The starting design is a nanobody that lies across the helices of its target, the cellobiose-specific IIA component of the phosphotransferase system. All structures and binding outcomes here are computed, not measured.

Target sequence: MDILQTSMSIIAGAGDAKSYAMEAIYLAREGKYEEARISLEKAKEALRDTHSIQTDLITKEMQGEKMELALIMVHAQDHLMGAVLIKDLAAEIVTMYEKFSK

Starting nanobody, numbered sequentially rather than by an antibody scheme: DVQLVESGGGLVQAGGSLRLSCAASGFILGFHSLYWGRQAPGKGREWVSGILDDGYYTAYASSVKGRFTISRDNAKNTLYLQMNNLKPEDTALYYCARISLGKDKKLYYYWGQGTQVTVSS

Predicted complex (target, then binder):
Amino acid sequence: MDILQTSMSIIAGAGDAKSYAMEAIYLAREGKYEEARISLEKAKEALRDTHSIQTDLITKEMQGEKMELALIMVHAQDHLMGAVLIKDLAAEIVTMYEKFSK
Amino acid sequence: DVQLVESGGGLVQAGGSLRLSCAASGFILGFHSLYWGRQAPGKGREWVSGILDDGYYTAYASSVKGRFTISRDNAKNTLYLQMNNLKPEDTALYYCARISLGKDKKLYYYWGQGTQVTVSS
């Protein structure tokens, strides 16, 4: 397993999710709630894909493979956690915009 | 829609400078790792420089290190490549790229159309 390649994959997926989540907020601010929900779903999907990479690593570690720990992988995990937080907050913000429009 | 549009290329004498721009739309540039590549006539694509995530790391191909500087302006959603001390061998189509994670968990590249840089002797 290539730790650099895996780290870049996690960073890329997390970045995709963060972009989709922020776009959802911007769409909801403009009253475009259906488009906002579509963008939120894209954020969730990008996170599921990214999490599956992390799950594969954890599974291999539990099966006895020694995993390299590099700063780039630690950095990748920070991005993944940030993306999860942004997605969760964006979902709440979209809900707030829709509720306040009534 | 993800779009990357390069500009700033042109004809320049050896030893000169150019600054390339890559305007991004459809995504927030500061959340992504971004790259510059180039392709000279009759050759394959060559990686030139990269900026990791929010600017934490920058890296350069050995052939351009010390002469080129990658940077970005998140407020303008724009990536830059400052090219100094240009040489005829730097002549190429320059393009920027963003990577994305595909559903098959492989990396896919979004490329711009490129901007031509021609360095005369």

In CDR1, Ile28, Phe31 and His32 cover the target from Gly15 to Met22. In CDR2, Asp53 hydrogen-bonds to target His75 and His79. CDR3 engages target Asp16 through Arg98, Ser100 and the backbone of Leu101, whose side chain nestles between helices.

Would one expect D53L+L101I+L107T to bind less well than the starting design? Asp53 holds the target histidine pair, Leu101 touches target Ser9, Gly13, Asp49, Thr50 and Ile53, and Leu107 rests on target Met8 and Ser9. Yes, weaker binding is predicted. No reliable pose emerges, but leucine cannot make the aspartate's side-chain hydrogen bonds, which may contribute.

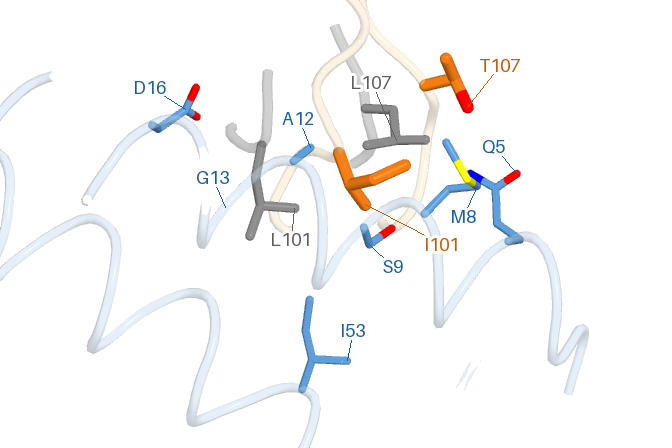
L101I and L107T are laid onto the earlier pose near target Met8, Ser9 and Ile53, with old side chains gray, new ones orange and target residues blue. Only one of the repeated predictions is pictured each time, with dashes for its possible hydrogen bonds; the text goes by what most predictions agree on, which may be fewer bonds.

Does S33M+K103H+K105T strengthen or weaken the complex? Ser33 only grazes target Met8 and Ile11, Lys103 forms a salt bridge with target Glu45, and Lys105 hydrogen-bonds to target Ser52 and touches Ile53. It is predicted to strengthen it, and this mutant becomes the best design so far. Met33 lies against target Met8, Ile11 and Ala12, His103 touches target Glu45 and hydrogen-bonds to Asp49, and Thr105 stays on target Ile53. Binder Asp54 also gains a hydrogen bond to target His75. Methionine plausibly covers a nonpolar patch that serine hardly reaches, though no change is tested alone.

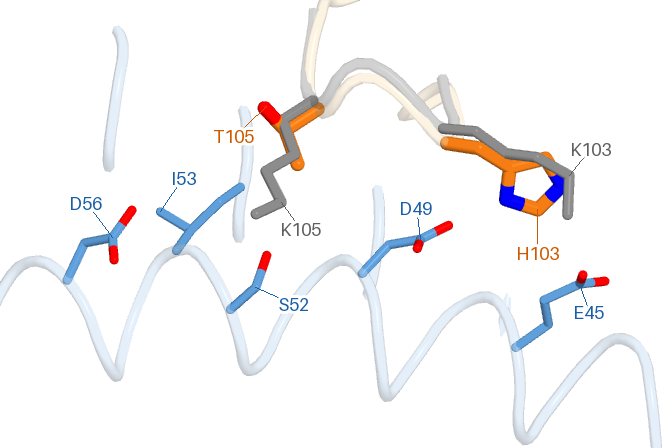
K105T and K103H appear with target Glu45, Asp49, Ser52 and Ile53.

How, does F27W+D54K+T105D change binding? Phe27 brushes target Ser19, Asp54 bonds to target His75, and Thr105 leans on target Ile53. It erodes predicted binding. The pose is uncertain, but Lys54 may be repelled by target Lys18, and Asp105 may sit poorly near target Ile53 and Asp49.

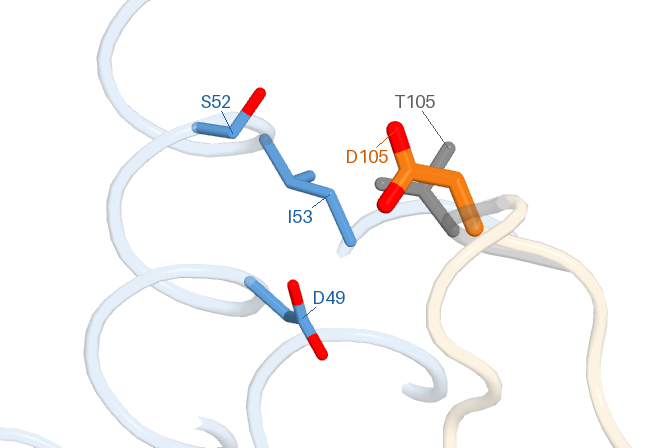
T105D is shown beside target Asp49, Ser52 and Ile53.

Were the binder to carry S100L+L107F, how would it fare? Ser100 hydrogen-bonds to target Asp16, and Leu107 touches target Ser9. It is expected to fare worse than the best design so far. The new contacts cannot be placed, though leucine lacks serine's hydroxyl and both changes add bulk where room may be scarce.

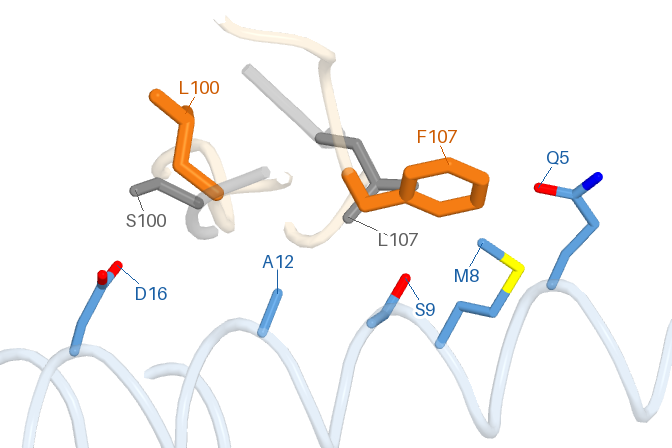
L107F and S100L are drawn with target Met8, Ser9, Ala12 and Asp16.

Would passing over I28V+F31I+Y56R mean missing a better binder? Ile28 touches target Met22 and makes a backbone hydrogen bond to Ser19, Phe31 covers target Gly15, Lys18, Ser19 and Met22, and Tyr56 has no lasting contact. No, predicted binding declines sharply. With no dependable pose, one can only suggest that the smaller CDR1 side chains cover the helix poorly, or that the added positive charge is unwelcome.

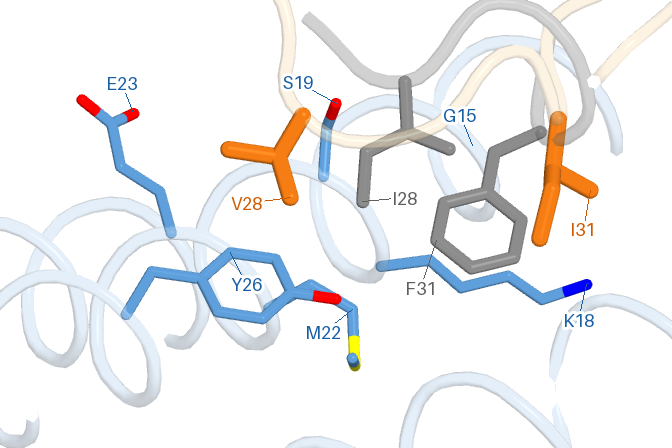
F31I and I28V appear with target Gly15, Lys18, Ser19 and Met22.

Could D54E+Y56G+Y109E cost the binder some of its grip? Asp54 hydrogen-bonds to target His75, while neither tyrosine touches the target consistently. No, the modelled grip tightens greatly, making this the best design so far. Glu54 forms a salt bridge with target Lys18 and rests on His79, whereas Gly56 and Glu109 find no stable partner. Binder Ile28 gains target Tyr26, although Arg98 loses its bridge to target Asp16. The new charge pair is a plausible contributor, but the other changes could act indirectly, through loop shape or overall charge.

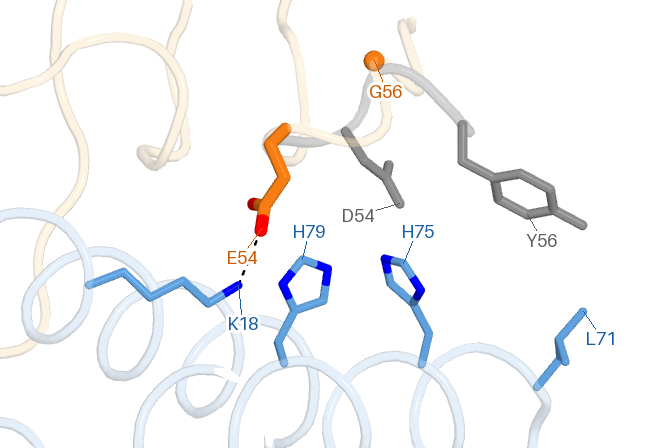
D54E and Y56G are shown with target Lys18, His75 and His79.

Would one anticipate weaker binding from L52Y+S100R+L107H? Leu52 sits on target Ile11, Ser100 bonds to target Asp16, and Leu107 meets target Ser9. Yes, much weaker binding is predicted. The mutant has no trustworthy pose. Arginine could in principle pair with the aspartate, but both it and tyrosine may be too large for the spaces they inherit.

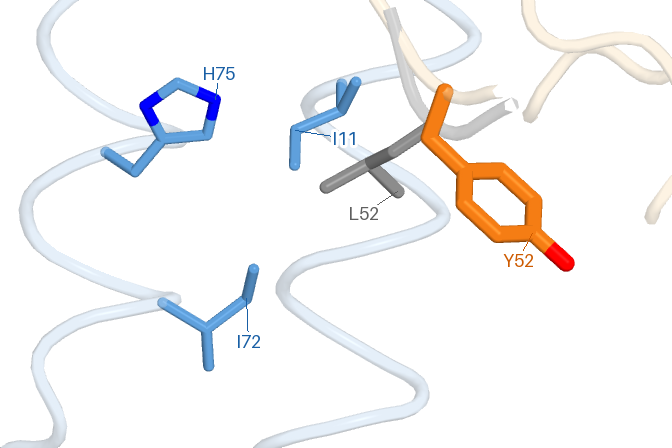
L52Y is laid onto the earlier pose beside target Ile11, Ile72 and His75.

Does H32A+Y108K make the complex stronger or weaker? His32 lies against target Asp16 and Ser19 and hydrogen-bonds to both, while Tyr108 has no regular contact. The computed complex is stronger, and this mutant is now the best design so far. Neither new residue holds the target, but binder Arg98 regains its salt bridge to target Asp16. Removing the histidine may ease competition for that aspartate, although Y108K could also contribute.

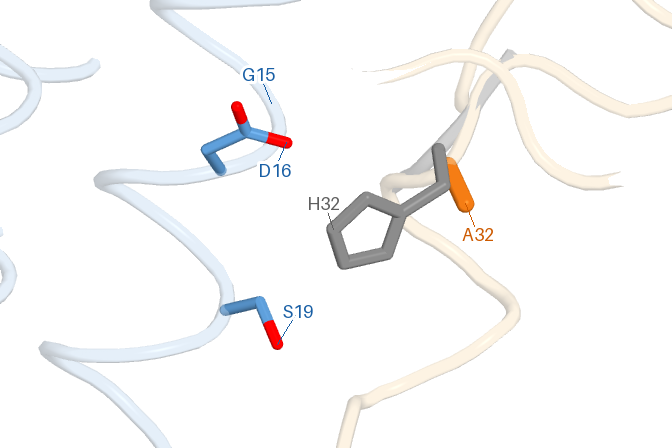
H32A is drawn with target Gly15, Asp16 and Ser19.

What, briefly, does Y57F+S100Y do to binding? Tyr57 rests against target His75, and Ser100 hydrogen-bonds to target Asp16. It lowers predicted binding. Phe57 no longer stays on the histidine, and Tyr100 only skims target Ala12 and Asp16. Tyrosine has a hydroxyl too, but probably carries it too far from the backbone to stand in for serine. Either lost contact could account for the decline.

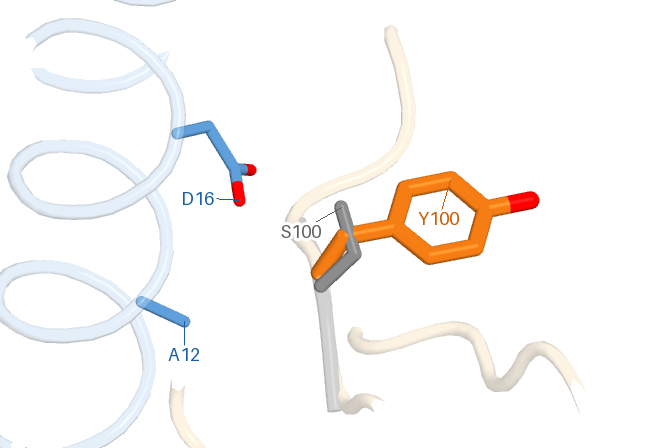
S100Y appears next to target Ala12 and Asp16.

If the binder carried E54D+S100G, how would it compare with the best design so far? Glu54 pairs with target Lys18 and touches His79, and Ser100 bonds to target Asp16. It is expected to bind less well. Asp54 keeps the salt bridge and hydrogen-bonds to target His79, but Gly100 hardly reaches target Ala12 and Asp16. The missing serine hydroxyl, perhaps with a floppier loop, seems the likelier cause, though the shorter acid may play a part.

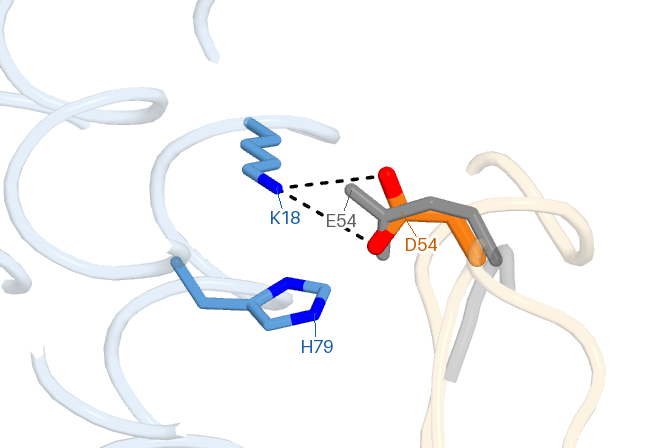
E54D is shown with target Lys18 and His79.

Would leaving out G26A+D53M+E54Y mean overlooking a better binder? Gly26 grazes target Glu23, Asp53 bonds to target His75 and His79, and Glu54 bridges to target Lys18. No, modelled binding falls steeply. Ala26 remains at the fringe, Met53 merely brushes target Ile11 and His79, and Tyr54 has no lasting partner. Binder Leu52 and Tyr57 also slip off target Ile11 and His75. Removing both acids probably unseats CDR2 from the target's lysine and histidines.

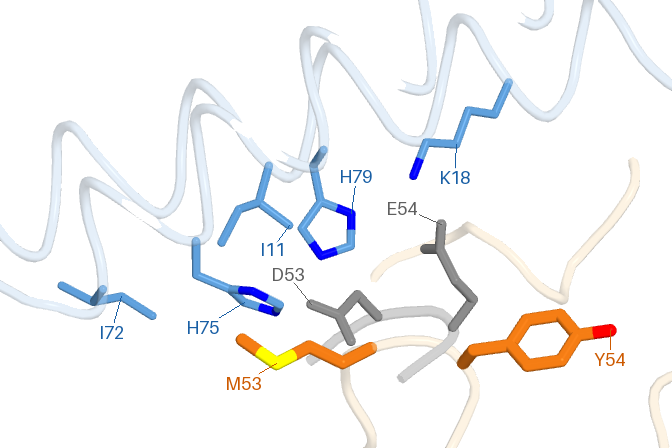
D53M and E54Y appear with target Ile11, Lys18, His75 and His79.

Could M33P+L52I+H103S loosen the binder's hold? Met33 covers target Met8, Ile11 and Ala12, Leu52 touches target Ile11, and His103 hydrogen-bonds to target Asp49. Yes, the predicted hold loosens greatly. Pro33 keeps target Met8 and Ala12, Ile52 shifts to target Met8, and Ser103 scarcely reaches target Asp49. Neither position 33 nor 52 now covers target Ile11, which, with the lost hydrogen bond, plausibly explains the drop.

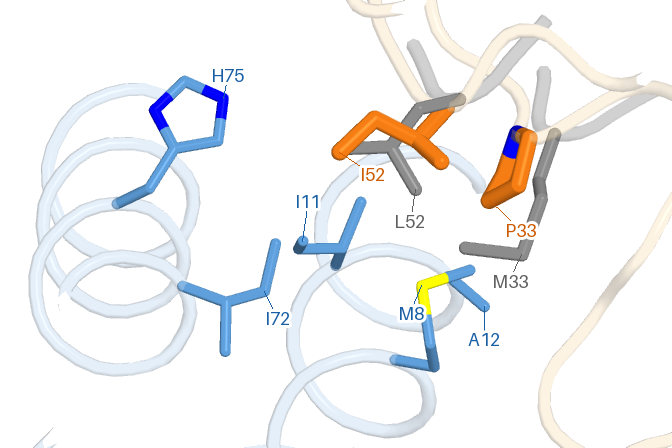
M33P and L52I are drawn with target Met8, Ile11 and Ala12.

Should G26R+L52V be expected to bind less well than the best design so far? Gly26 has only a glancing contact with target Glu23, and Leu52 lies on target Ile11. Yes, far weaker binding is predicted. Arg26 forms no salt bridge with the glutamate, and Val52 touches target Met8 instead of Ile11. Binder Ile28 also loses target Met22, and Glu54 leaves target His79, suggesting that both loops sit less snugly.

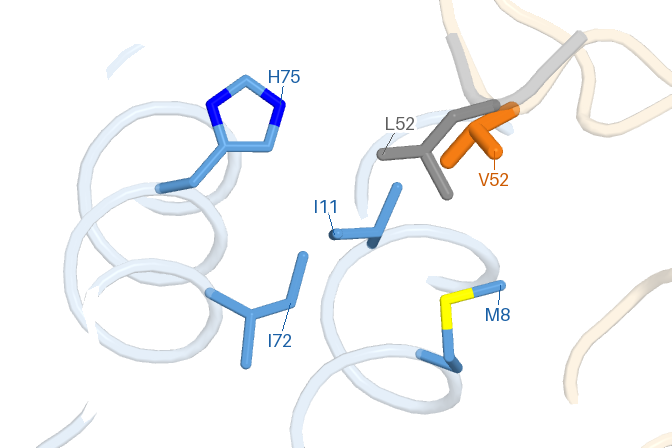
L52V is shown among target Met8, Ile11, Ile72 and His75.

Is the complex strengthened or weakened by E54Y+S100R+H103Y? Glu54 pairs with target Lys18, Ser100 bonds to target Asp16, and His103 bonds to target Asp49. It is predicted to be greatly weakened. The new contacts cannot be read reliably, but three polar anchors are exchanged for larger residues at once, and tyrosine cannot supply the glutamate's charge.

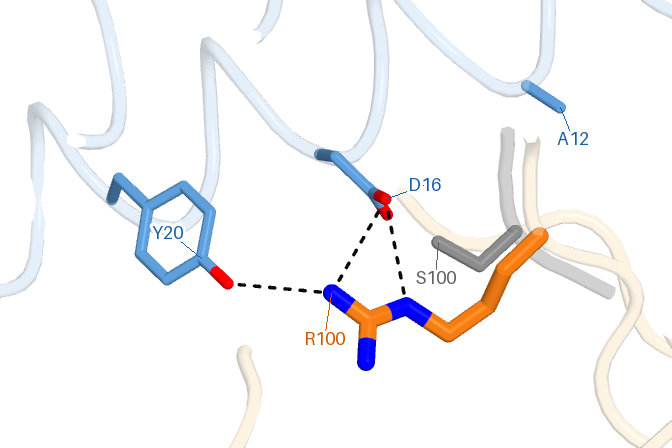
S100R appears with target Ala12, Asp16 and Tyr20.

In short, how does E54Y+L101I affect binding? Glu54 engages target Lys18 and His79, while Leu101 fits among target Ser9, Gly13, Asp49, Thr50 and Ile53, its backbone bonded to Asp16. It severely erodes computed binding. No clear pose results, but tyrosine cannot form the salt bridge, and isoleucine, which branches nearer the backbone, may fit the leucine's niche poorly. Their shares of the loss cannot be separated.

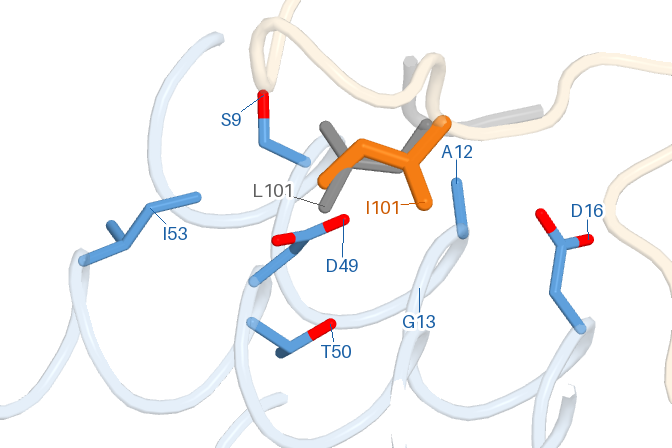
L101I is drawn among target Ser9, Gly13, Asp16, Asp49, Thr50 and Ile53.

With L52I+G55A+I99L, how would the binder fare? Leu52 touches target Ile11, Gly55 has no consistent contact, and Ile99 grazes target Ala12. It is predicted to do worse than the best design so far. Ile52 again moves to target Met8, Ala55 brushes target His75, and Leu99 skims target Ala12 and Asp16. These faint contacts probably do not make up for leaving target Ile11.

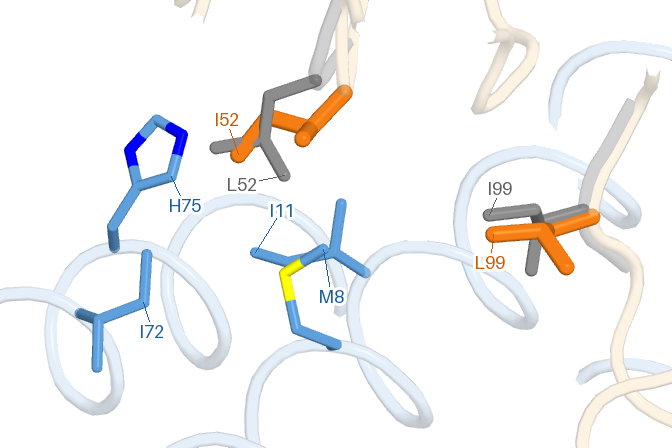
L52I and I99L are shown with target Met8, Ile11, Ile72 and His75.

The best design overall combines S33M+K103H+K105T, D54E+Y56G+Y109E and H32A+Y108K. It is predicted to bind far better than the starting design, with moderate confidence in the modelled interface.

Final sequence: DVQLVESGGGLVQAGGSLRLSCAASGFILGFAMLYWGRQAPGKGREWVSGILDEGGYTAYASSVKGRFTISRDNAKNTLYLQMNNLKPEDTALYYCARISLGHDTKLKEYWGQGTQVTVSS

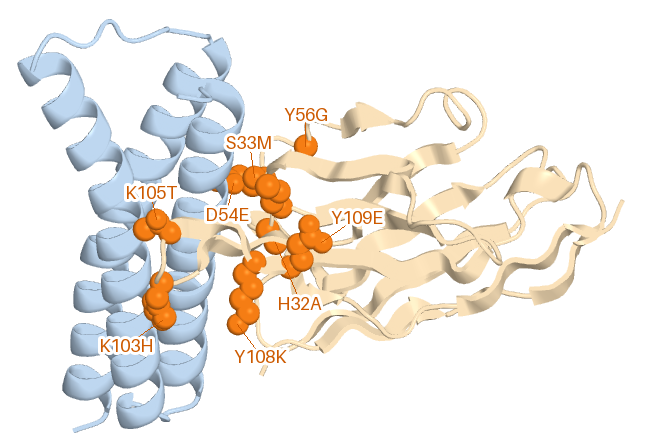
The whole final complex has the target in pale blue and the binder in pale orange, with side chains that differ from the start as orange spheres.

Because every mutant combines changes, the preferences at single positions are inferences. The predictions favor well-fitted nonpolar side chains on the target's helices: Ile28 and Phe31 around target Met22, Met33 and Leu52 on the patch around target Ile11, and Leu101 between helices, flanked by Thr105 on target Ile53 and Leu107 on target Ser9. They also favor acids at binder positions 53 and 54, facing target His75, His79 and Lys18, with Tyr57 alongside. Arg98 and a small hydroxyl at position 100 suit target Asp16, alanine suffices at binder position 32, and His103 supplies a hydrogen bond to target Asp49.

The predictions disfavor mutants that strip the acid from position 53 or 54, replace Ser100 with glycine or something bulky, or shrink Ile28 and Phe31. Even conservative swaps of Leu52 or Leu101 appear only in mutants with weaker predicted binding, so side-chain shape seems to matter there as well as hydrophobicity.